The starting design is a 64-residue, three-helix minibinder set against a cold-shock domain (CSD) protein from Bacillota.

Target: MEHGIVKSFDKDKGFGFIILDDGTEVFVHYSAIEGEGFRILHEGDEVNLLVVQGAKGLQAVKVSLVSNEPTTEETEQPENKEEK

Starting design: MSKEDFIDYLEYLIDILEENGGDEEILDMGRRVLENDASIEELERAIRIVLKELVRILEERQNN

The predicted pose of the binder on its target:
């Protein structure tokens, strides 16, 4: 699973590009975006993705937006391994 | 996206899946969809099935 930032996404055409942490550029089509229906991305979105090599370059096959939800440990105090 | 764009994308994904040792039944399904006069809805469904198989393969490779 790779990590990247959306470089561009054309919501009219339904495709765009993601830049991986190492600077590699990956093509993304809306069909690879996790979720139902027609999903879109926005420039600057932080994503996790699975990538394959194709003849035209790297292709995203699964893209997930990084959750903004705080991790559970921040809402908890010490000794908090219990169900909270 | 036009119907021709979906056809081209599905063809491309099928080639990738074949190179990665994808399930033959999924490959045959994709080829049949391309050979028939499939609707855009059928093409999009086939694309999602091929993508899902690629995801499965990649995730299993990471576990090995």
């Amino acid at each position: 699973m790779e990590h990247g930032i959306v470089k561009s996404f054309d919501k009219d055409k339904g495709f765009g590009f993601i830049i991986l942490d190492d600077g590699t550029e990956v093509f993304v089509h809306y069909s690879a975006i996790e979720g139902e229906g027609f999903r879109i991305l926005h420039e600057g979105d932080e994503v996790n993705l699975l990538v394959v090599q194709g003849a035209k370059g790297l292709q995203a096959v699964k893209v997930s937006l990084v959750s903004n939800e705080p991790t559970t440990e921040e809402t908890e105090q010490p000794e908090n391994k219990e169900e909270k | 996206m036009s119907k021709e764009d979906f056809i081209d994308y599905l063809e491309y994904l099928i080639d990738i899946l074949e190179e990665n040792g994808g399930d033959e039944e999924i490959l045959d399904m994709g080829r049949r969809v391309l050979e028939n006069d499939a609707s855009i809805e059928e093409l999009e469904r086939a694309i999602r099935i091929v993508l899902k198989e690629l995801v499965r393969i990649l995730e299993e490779r990471q576990n090995n």

Every structure and outcome here is computed, with nothing measured in a laboratory. Target residues are labelled as such, and all others are the binder's.

Helix 1 lays Tyr9 against target His29, Tyr12 along target Gly54 to Lys56, and Ile16 on target Val52 and Gly54. Helix 3 runs from Glu44, hydrogen-bonded to target Tyr30, through the nonpolar Leu51, Leu54, Val55 and Leu58, to Glu59, which forms a salt bridge with target Lys62.

Problem 1. Leu58 touches target Val52, and Glu59 meets target Leu50 and Lys62. Would phenylalanine in place of Leu58 and aspartate in place of Glu59 be a step backward?

Solution. Yes, predicted binding worsens. Phe58 still touches target Val52, but the shorter Asp59 loses the salt bridge and only grazes target Leu50. Tyr12's hydrogen bonds also shift, and either swap could be responsible.

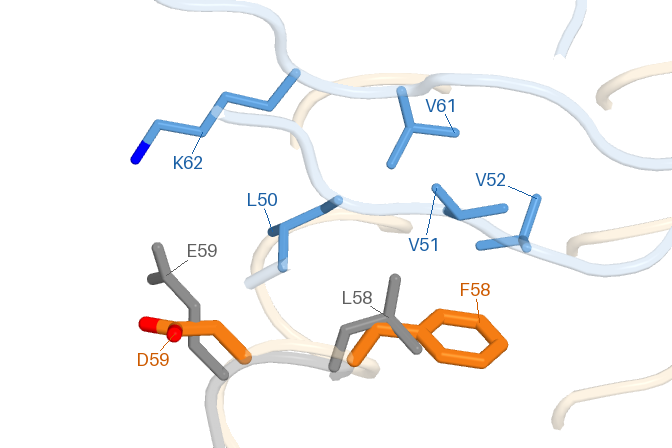
The Phe58 and Asp59 swaps near target Leu50, Val52 and Lys62, with old side chains gray, new ones orange and target residues blue. The close-ups each come from a single predicted structure, whose polar contacts are dashed; a bond that most other predictions lack is treated as absent in the text.

Problem 2. Leu51 sits against target Ser31, Ala32 and Val61, and Leu54 shares the last of these. Do tyrosine in place of Leu51 and tryptophan in place of Leu54 hurt binding?

Solution. Yes, predicted binding suffers badly. No reliable complex emerges, perhaps because the rings are too bulky for this patch.

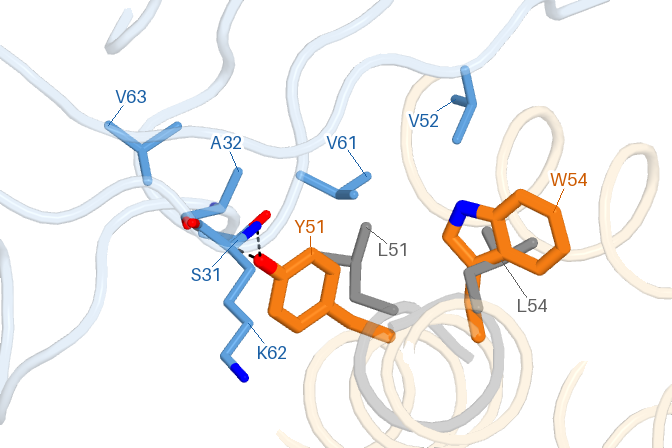
The Tyr51 and Trp54 swaps near target Ser31, Ala32 and Val61.

Problem 3. Ile16 and Leu58 both touch target Val52. Is a variant with lysine in place of Ile16 and phenylalanine in place of Leu58 worse than the best design so far?

Solution. Yes, it is predicted to be far worse. Its placement is uncertain, but burying a charge against valine would plausibly be costly.

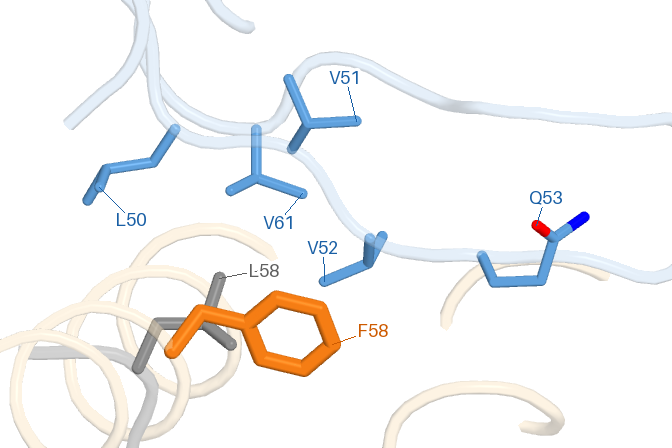
The Phe58 swap, overlaid on the earlier pose, near target Leu50 and Val52.

Problem 4. Tyr9 touches target His29 and hydrogen-bonds to target Gln59, while Leu51 covers target Ala32. Do glutamate in place of Tyr9 and phenylalanine in place of Leu51 make a stronger binder or a weaker one?

Solution. A much weaker one, by prediction, with no dependable pose. Losing the ring at 9, crowding position 51, or both may explain it.

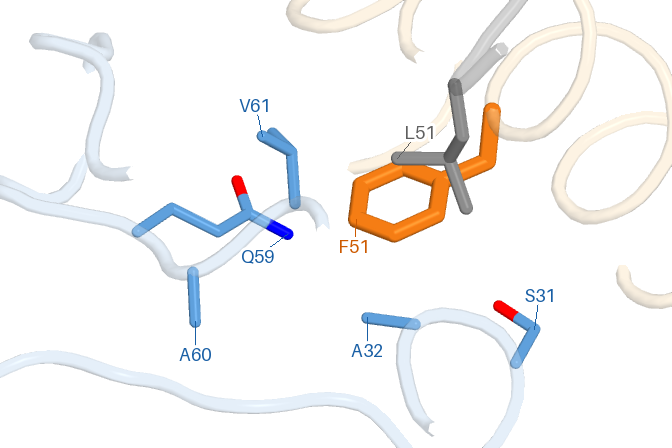
The Phe51 swap near target Ser31, Ala32 and Val61.

Problem 5. The binder's Met1 and Tyr9 both touch target His29. With proline in place of Met1 and phenylalanine in place of Tyr9, does it bind more or less avidly?

Solution. More avidly, the prediction suggests, and both swaps are kept. Pro1 meets target Lys13 and Phe38, while Phe9 lies against target Phe27, His29 and Gln59. Ile16 also reaches target Gln59. Broader packing may outweigh the lost hydrogen bond.

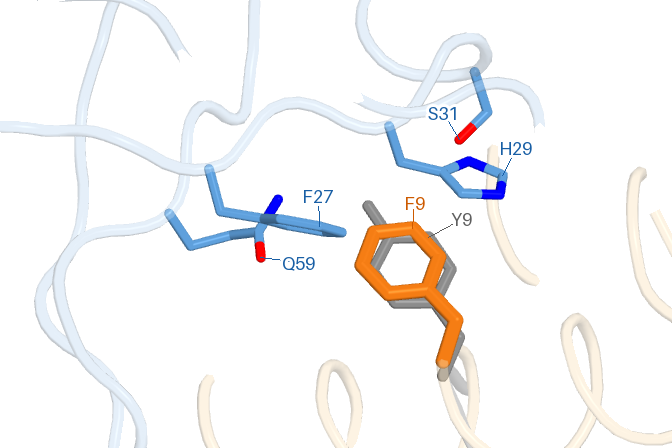
The Phe9 swap near target Phe27, His29 and Gln59.

Problem 6. In helix 1, Phe6 touches target His29 and Tyr30, and Ile16 touches target Val52, Gly54 and Gln59. Would lysine in place of Phe6 and asparagine in place of Ile16 be a step backward?

Solution. Yes, predicted binding worsens sharply. Lys6 hydrogen-bonds to target Tyr30, but Asn16 retains only target Val52, and Tyr12 loses its hydrogen bonds to the target backbone. Polar groups seem poor substitutes for this nonpolar packing.

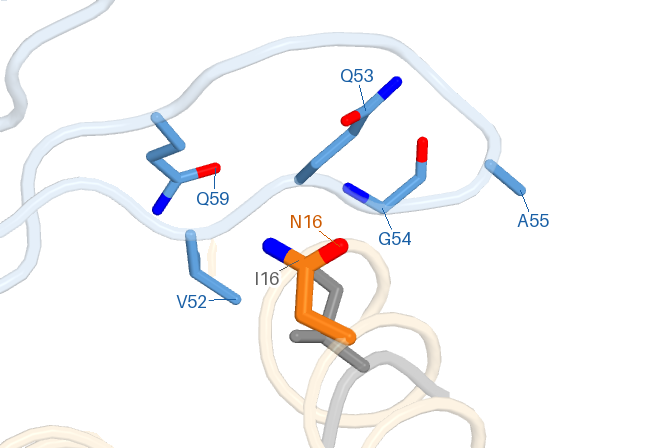
The Asn16 swap near target Val52, Gly54 and Gln59.

Problem 7. Phe9 rests on target Phe27, His29 and Gln59, and Leu51 on the patch around target Ala32. Do tyrosine in place of Phe9 and tryptophan in place of Leu51 hurt binding?

Solution. Yes, severely in the prediction, leaving no trustworthy pose. The starting design docks with Tyr9, so the bulky tryptophan is the likelier cause.

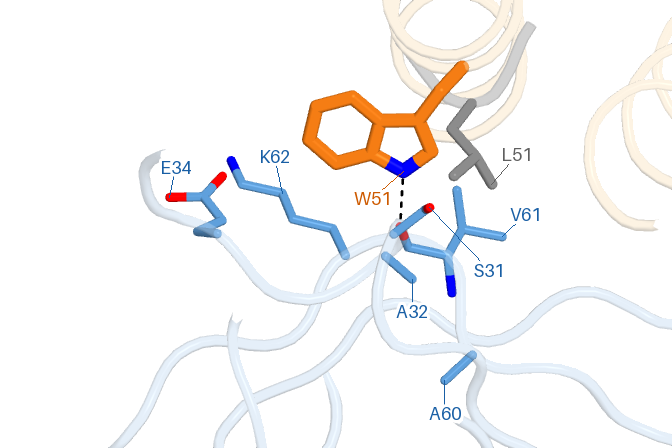
The Trp51 swap near target Ser31, Ala32 and Val61.

Problem 8. Val55 touches target Leu50, Val61 and Lys62, and Phe9 sits as before. Is a variant with glutamine in place of Phe9 and isoleucine in place of Val55 worse than the best design so far?

Solution. Yes, it is computed to be worse. Ile55 keeps the same partners, but Gln9 holds only target His29, which points toward the missing ring.

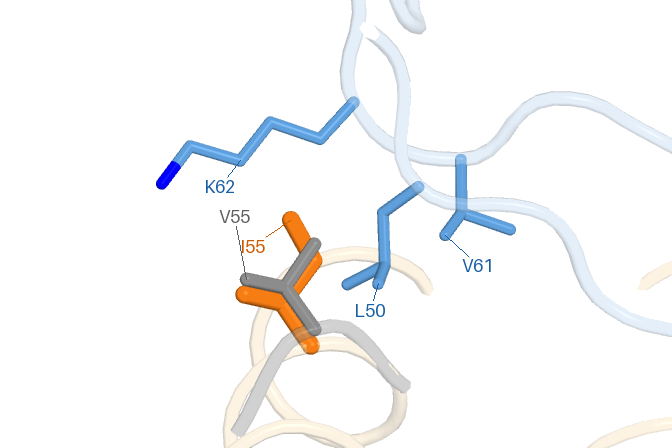
The Ile55 swap near target Leu50, Val61 and Lys62.

Problem 9. Phe6 contacts target His29 and Tyr30, and Leu58 contacts target Val52. Do leucine in place of Phe6 and valine in place of Leu58 make a stronger binder or a weaker one?

Solution. A stronger one, as modelled, and both swaps carry forward. Leu6 and Pro1 touch target Tyr30, and Val58 switches to target Leu50. Smaller nonpolar side chains may let the helices settle more comfortably.

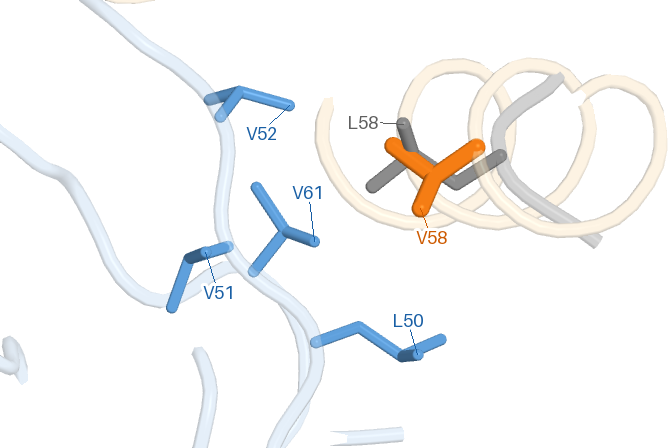
The Val58 swap near target Leu50 and Val52.

Problem 10. Asp5 in helix 1 and Asp28 in helix 2 have no lasting target contact. With glycine in place of Asp5 and asparagine in place of Asp28, is binding more or less avid?

Solution. More avid, by prediction, so both stay. Neither new residue engages the target. Two negative charges disappear, but contacts do not explain the gain.

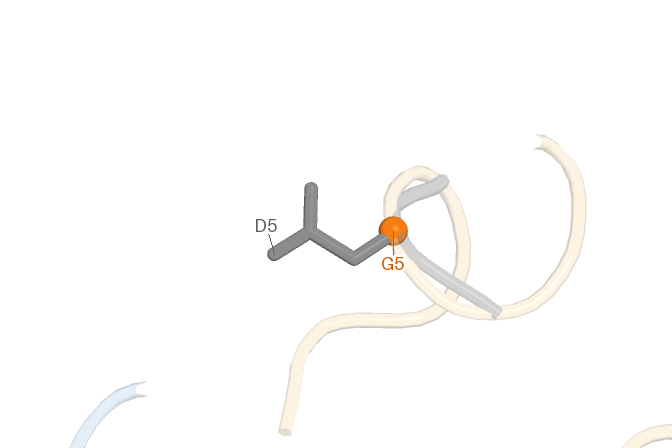
The Gly5 swap, with no target residue close enough to draw.

Problem 11. In helix 3, Glu44 hydrogen-bonds to target Tyr30, and Ile47 brushes target Ser31. Would leucine in place of Glu44 and histidine in place of Ile47 be a step backward?

Solution. Yes, computed binding worsens. His47 remains marginal, while Leu44 touches target Tyr30 but cannot hydrogen-bond to it, a likely source of the loss.

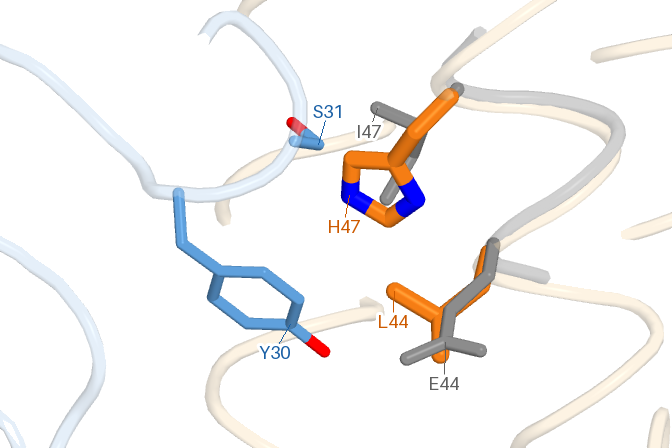
The Leu44 and His47 swaps near target Tyr30 and Ser31.

Problem 12. Leu6 touches target Tyr30, and Phe9 touches target Phe27, His29 and Gln59. Do alanine in place of Leu6 and tyrosine in place of Phe9 hurt binding?

Solution. Yes, they are expected to hurt. Tyr9 adds a hydrogen bond to target Gln59, but Ala6 loses its contact. Alanine may be too short, and the hydroxyl may not repay the cost of shedding water.

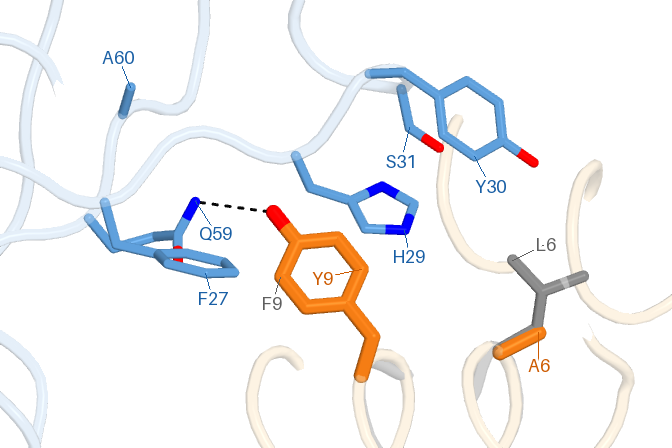
The Ala6 and Tyr9 swaps near target Phe27, His29, Tyr30 and Gln59.

Problem 13. Leu51 covers target Ser31, Ala32 and Val61, and Glu59 leans on target Leu50. Is a variant with methionine in place of Leu51 and aspartate in place of Glu59 worse than the best design so far?

Solution. Yes, far worse in the prediction. Met51 loses target Ser31, and Asp59 scarcely reaches target Leu50. Leucine's branched shape and glutamate's length may both matter.

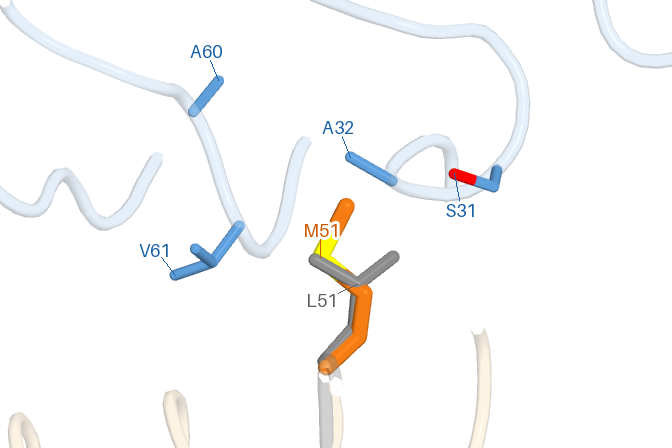
The Met51 swap near target Ser31, Ala32 and Val61.

Problem 14. Val55 touches target Leu50, Val61 and Lys62, and Gln62 hydrogen-bonds to the backbone of target Met1. Helix 1's Lys3 and Glu19 lack regular target partners. Do arginine in place of both Lys3 and Glu19, alanine in place of Val55 and methionine in place of Gln62 make a stronger binder or a weaker one?

Solution. A stronger one, as computed, and all four are kept. Ala55 touches only target Lys62, Met62 lies against target Met1, and Leu13 reaches target Gln59. Less bulk at 55 may ease the fit, though no swap can be credited alone.

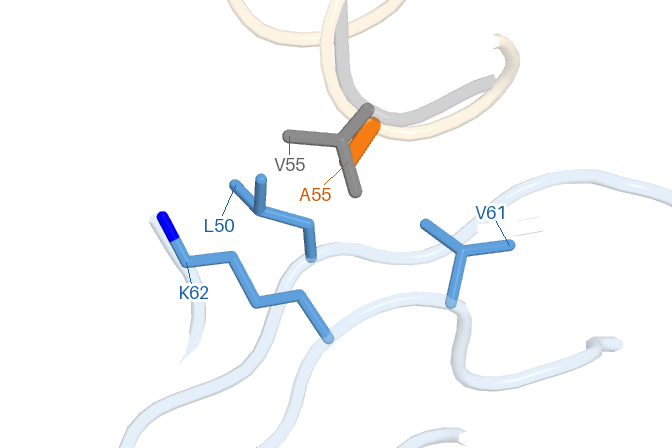
The Ala55 swap near target Leu50, Val61 and Lys62.

Problem 15. Helix 3's Arg48 lies against the similarly charged target Arg39. Leu54, Ala55 and Val58 touch target Val61, Lys62 and Leu50, respectively. With valine in place of Arg48, tryptophan in place of Leu54, tyrosine in place of Ala55 and isoleucine in place of Val58, is binding more or less avid?

Solution. Far less avid, the prediction suggests. The binder cannot be placed reliably. Added bulk probably outweighs any relief from charge repulsion.

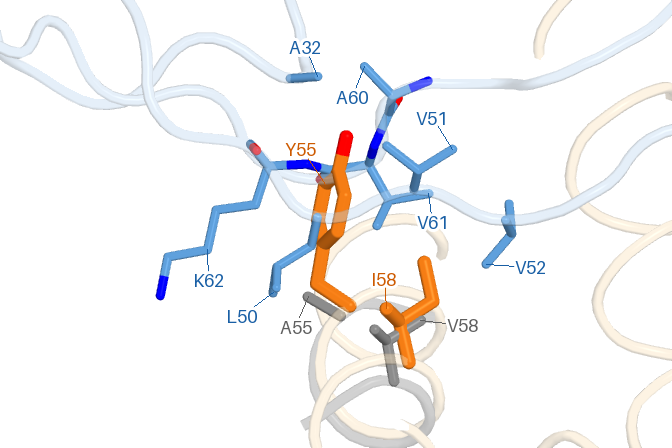
The Tyr55 and Ile58 swaps, overlaid on the earlier pose, near target Leu50, Val61 and Lys62.

Problem 16. Glu25 in helix 2 and Lys52 in helix 3 make no consistent target contact. Would arginine in place of each be a step backward?

Solution. No, in predicted binding it is more like standing still. Neither arginine finds a target partner, and neither is kept.

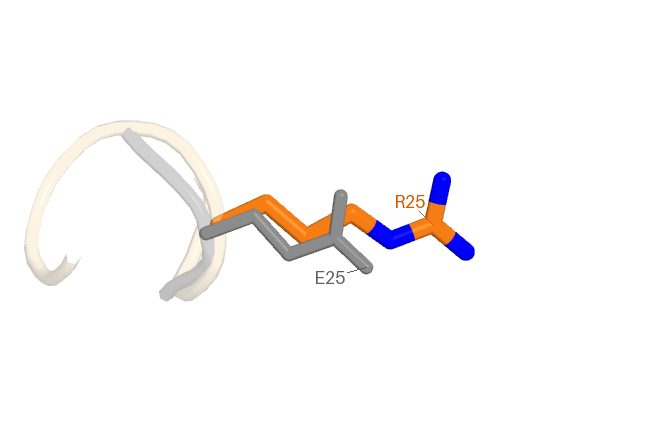
The Arg25 swap, with no target residue near enough to show.

Problem 17. Gly5 has no regular target partner, and Phe9 now touches target His29 and Gln59. Do aspartate in place of Gly5 and tyrosine in place of Phe9 hurt binding?

Solution. Yes, modelled binding suffers. Asp5 stays unengaged, while Tyr9 gains target Phe27 and a hydrogen bond to target Gln59. Contacts do not explain the loss, though both swaps undo parts of earlier gains.

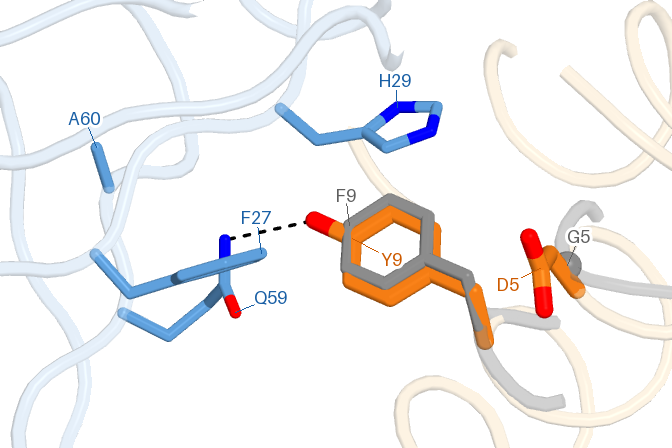
The Asp5 and Tyr9 swaps, shown with target Phe27, His29 and Gln59.

Problem 18. Neither Glu53 in helix 3 nor the terminal Asn64 steadily touches the target. Is a variant with aspartate in place of Glu53 and glutamine in place of Asn64 worse than the best design so far?

Solution. No, it is predicted to be better, and both swaps stay. Neither gains a target contact, so the reason is unclear.

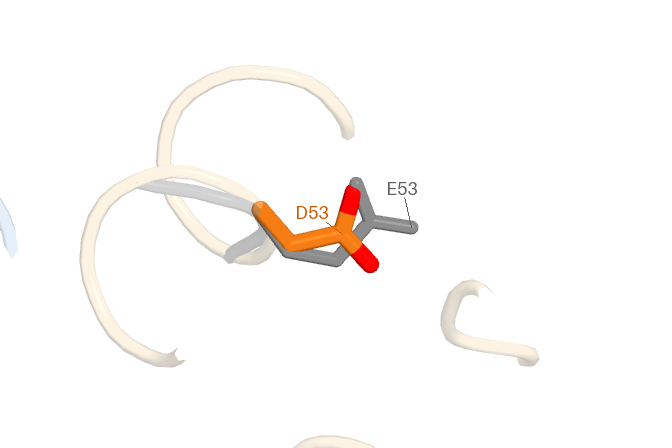
The Asp53 swap, with no target residue close enough to appear.

This last variant is the best overall, and is predicted to bind far better than the starting design.

Final design: PSREGLIDFLEYLIDILERNGGDEEILNMGRRVLENDASIEELERAIRIVLKDLARIVEERMNQ

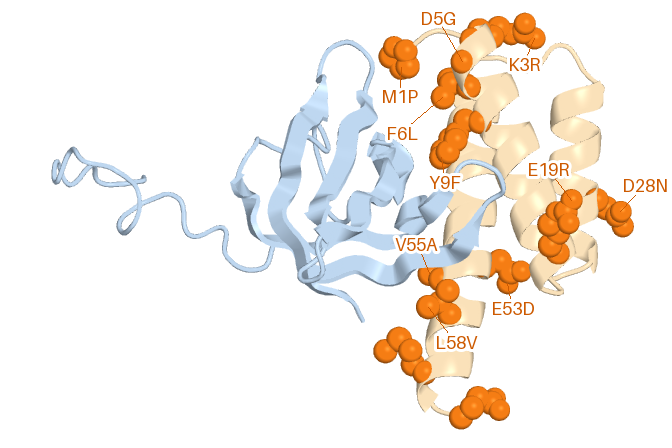
The final complex, with the target pale blue, the binder pale orange and side chains changed from the start as orange spheres.

The predictions favor a compact nonpolar face on helix 3, although swaps always come in groups, so individual preferences are inferred. Leucine suits position 51, against target Ser31, Ala32 and Val61, and every variant replacing it fares far worse. Leu54, a small Ala55, Val58 and Met62 extend that face. Glutamates flank it, with Glu44 hydrogen-bonding to target Tyr30 and Glu59 reaching target Leu50 and Lys62.

On helix 1, the predictions favor leucine at 6, phenylalanine at 9 against target His29 and Gln59, and isoleucine at 16 against target Val52. Tyr12, never swapped, holds the backbone of target Ala55 and Lys56. They disfavor aromatic bulk at 51, 54, 55 and 58, polar replacements at 6, 9 and 16, and a shortened acid at 59. An extra hydrogen bond is no guarantee of stronger predicted binding.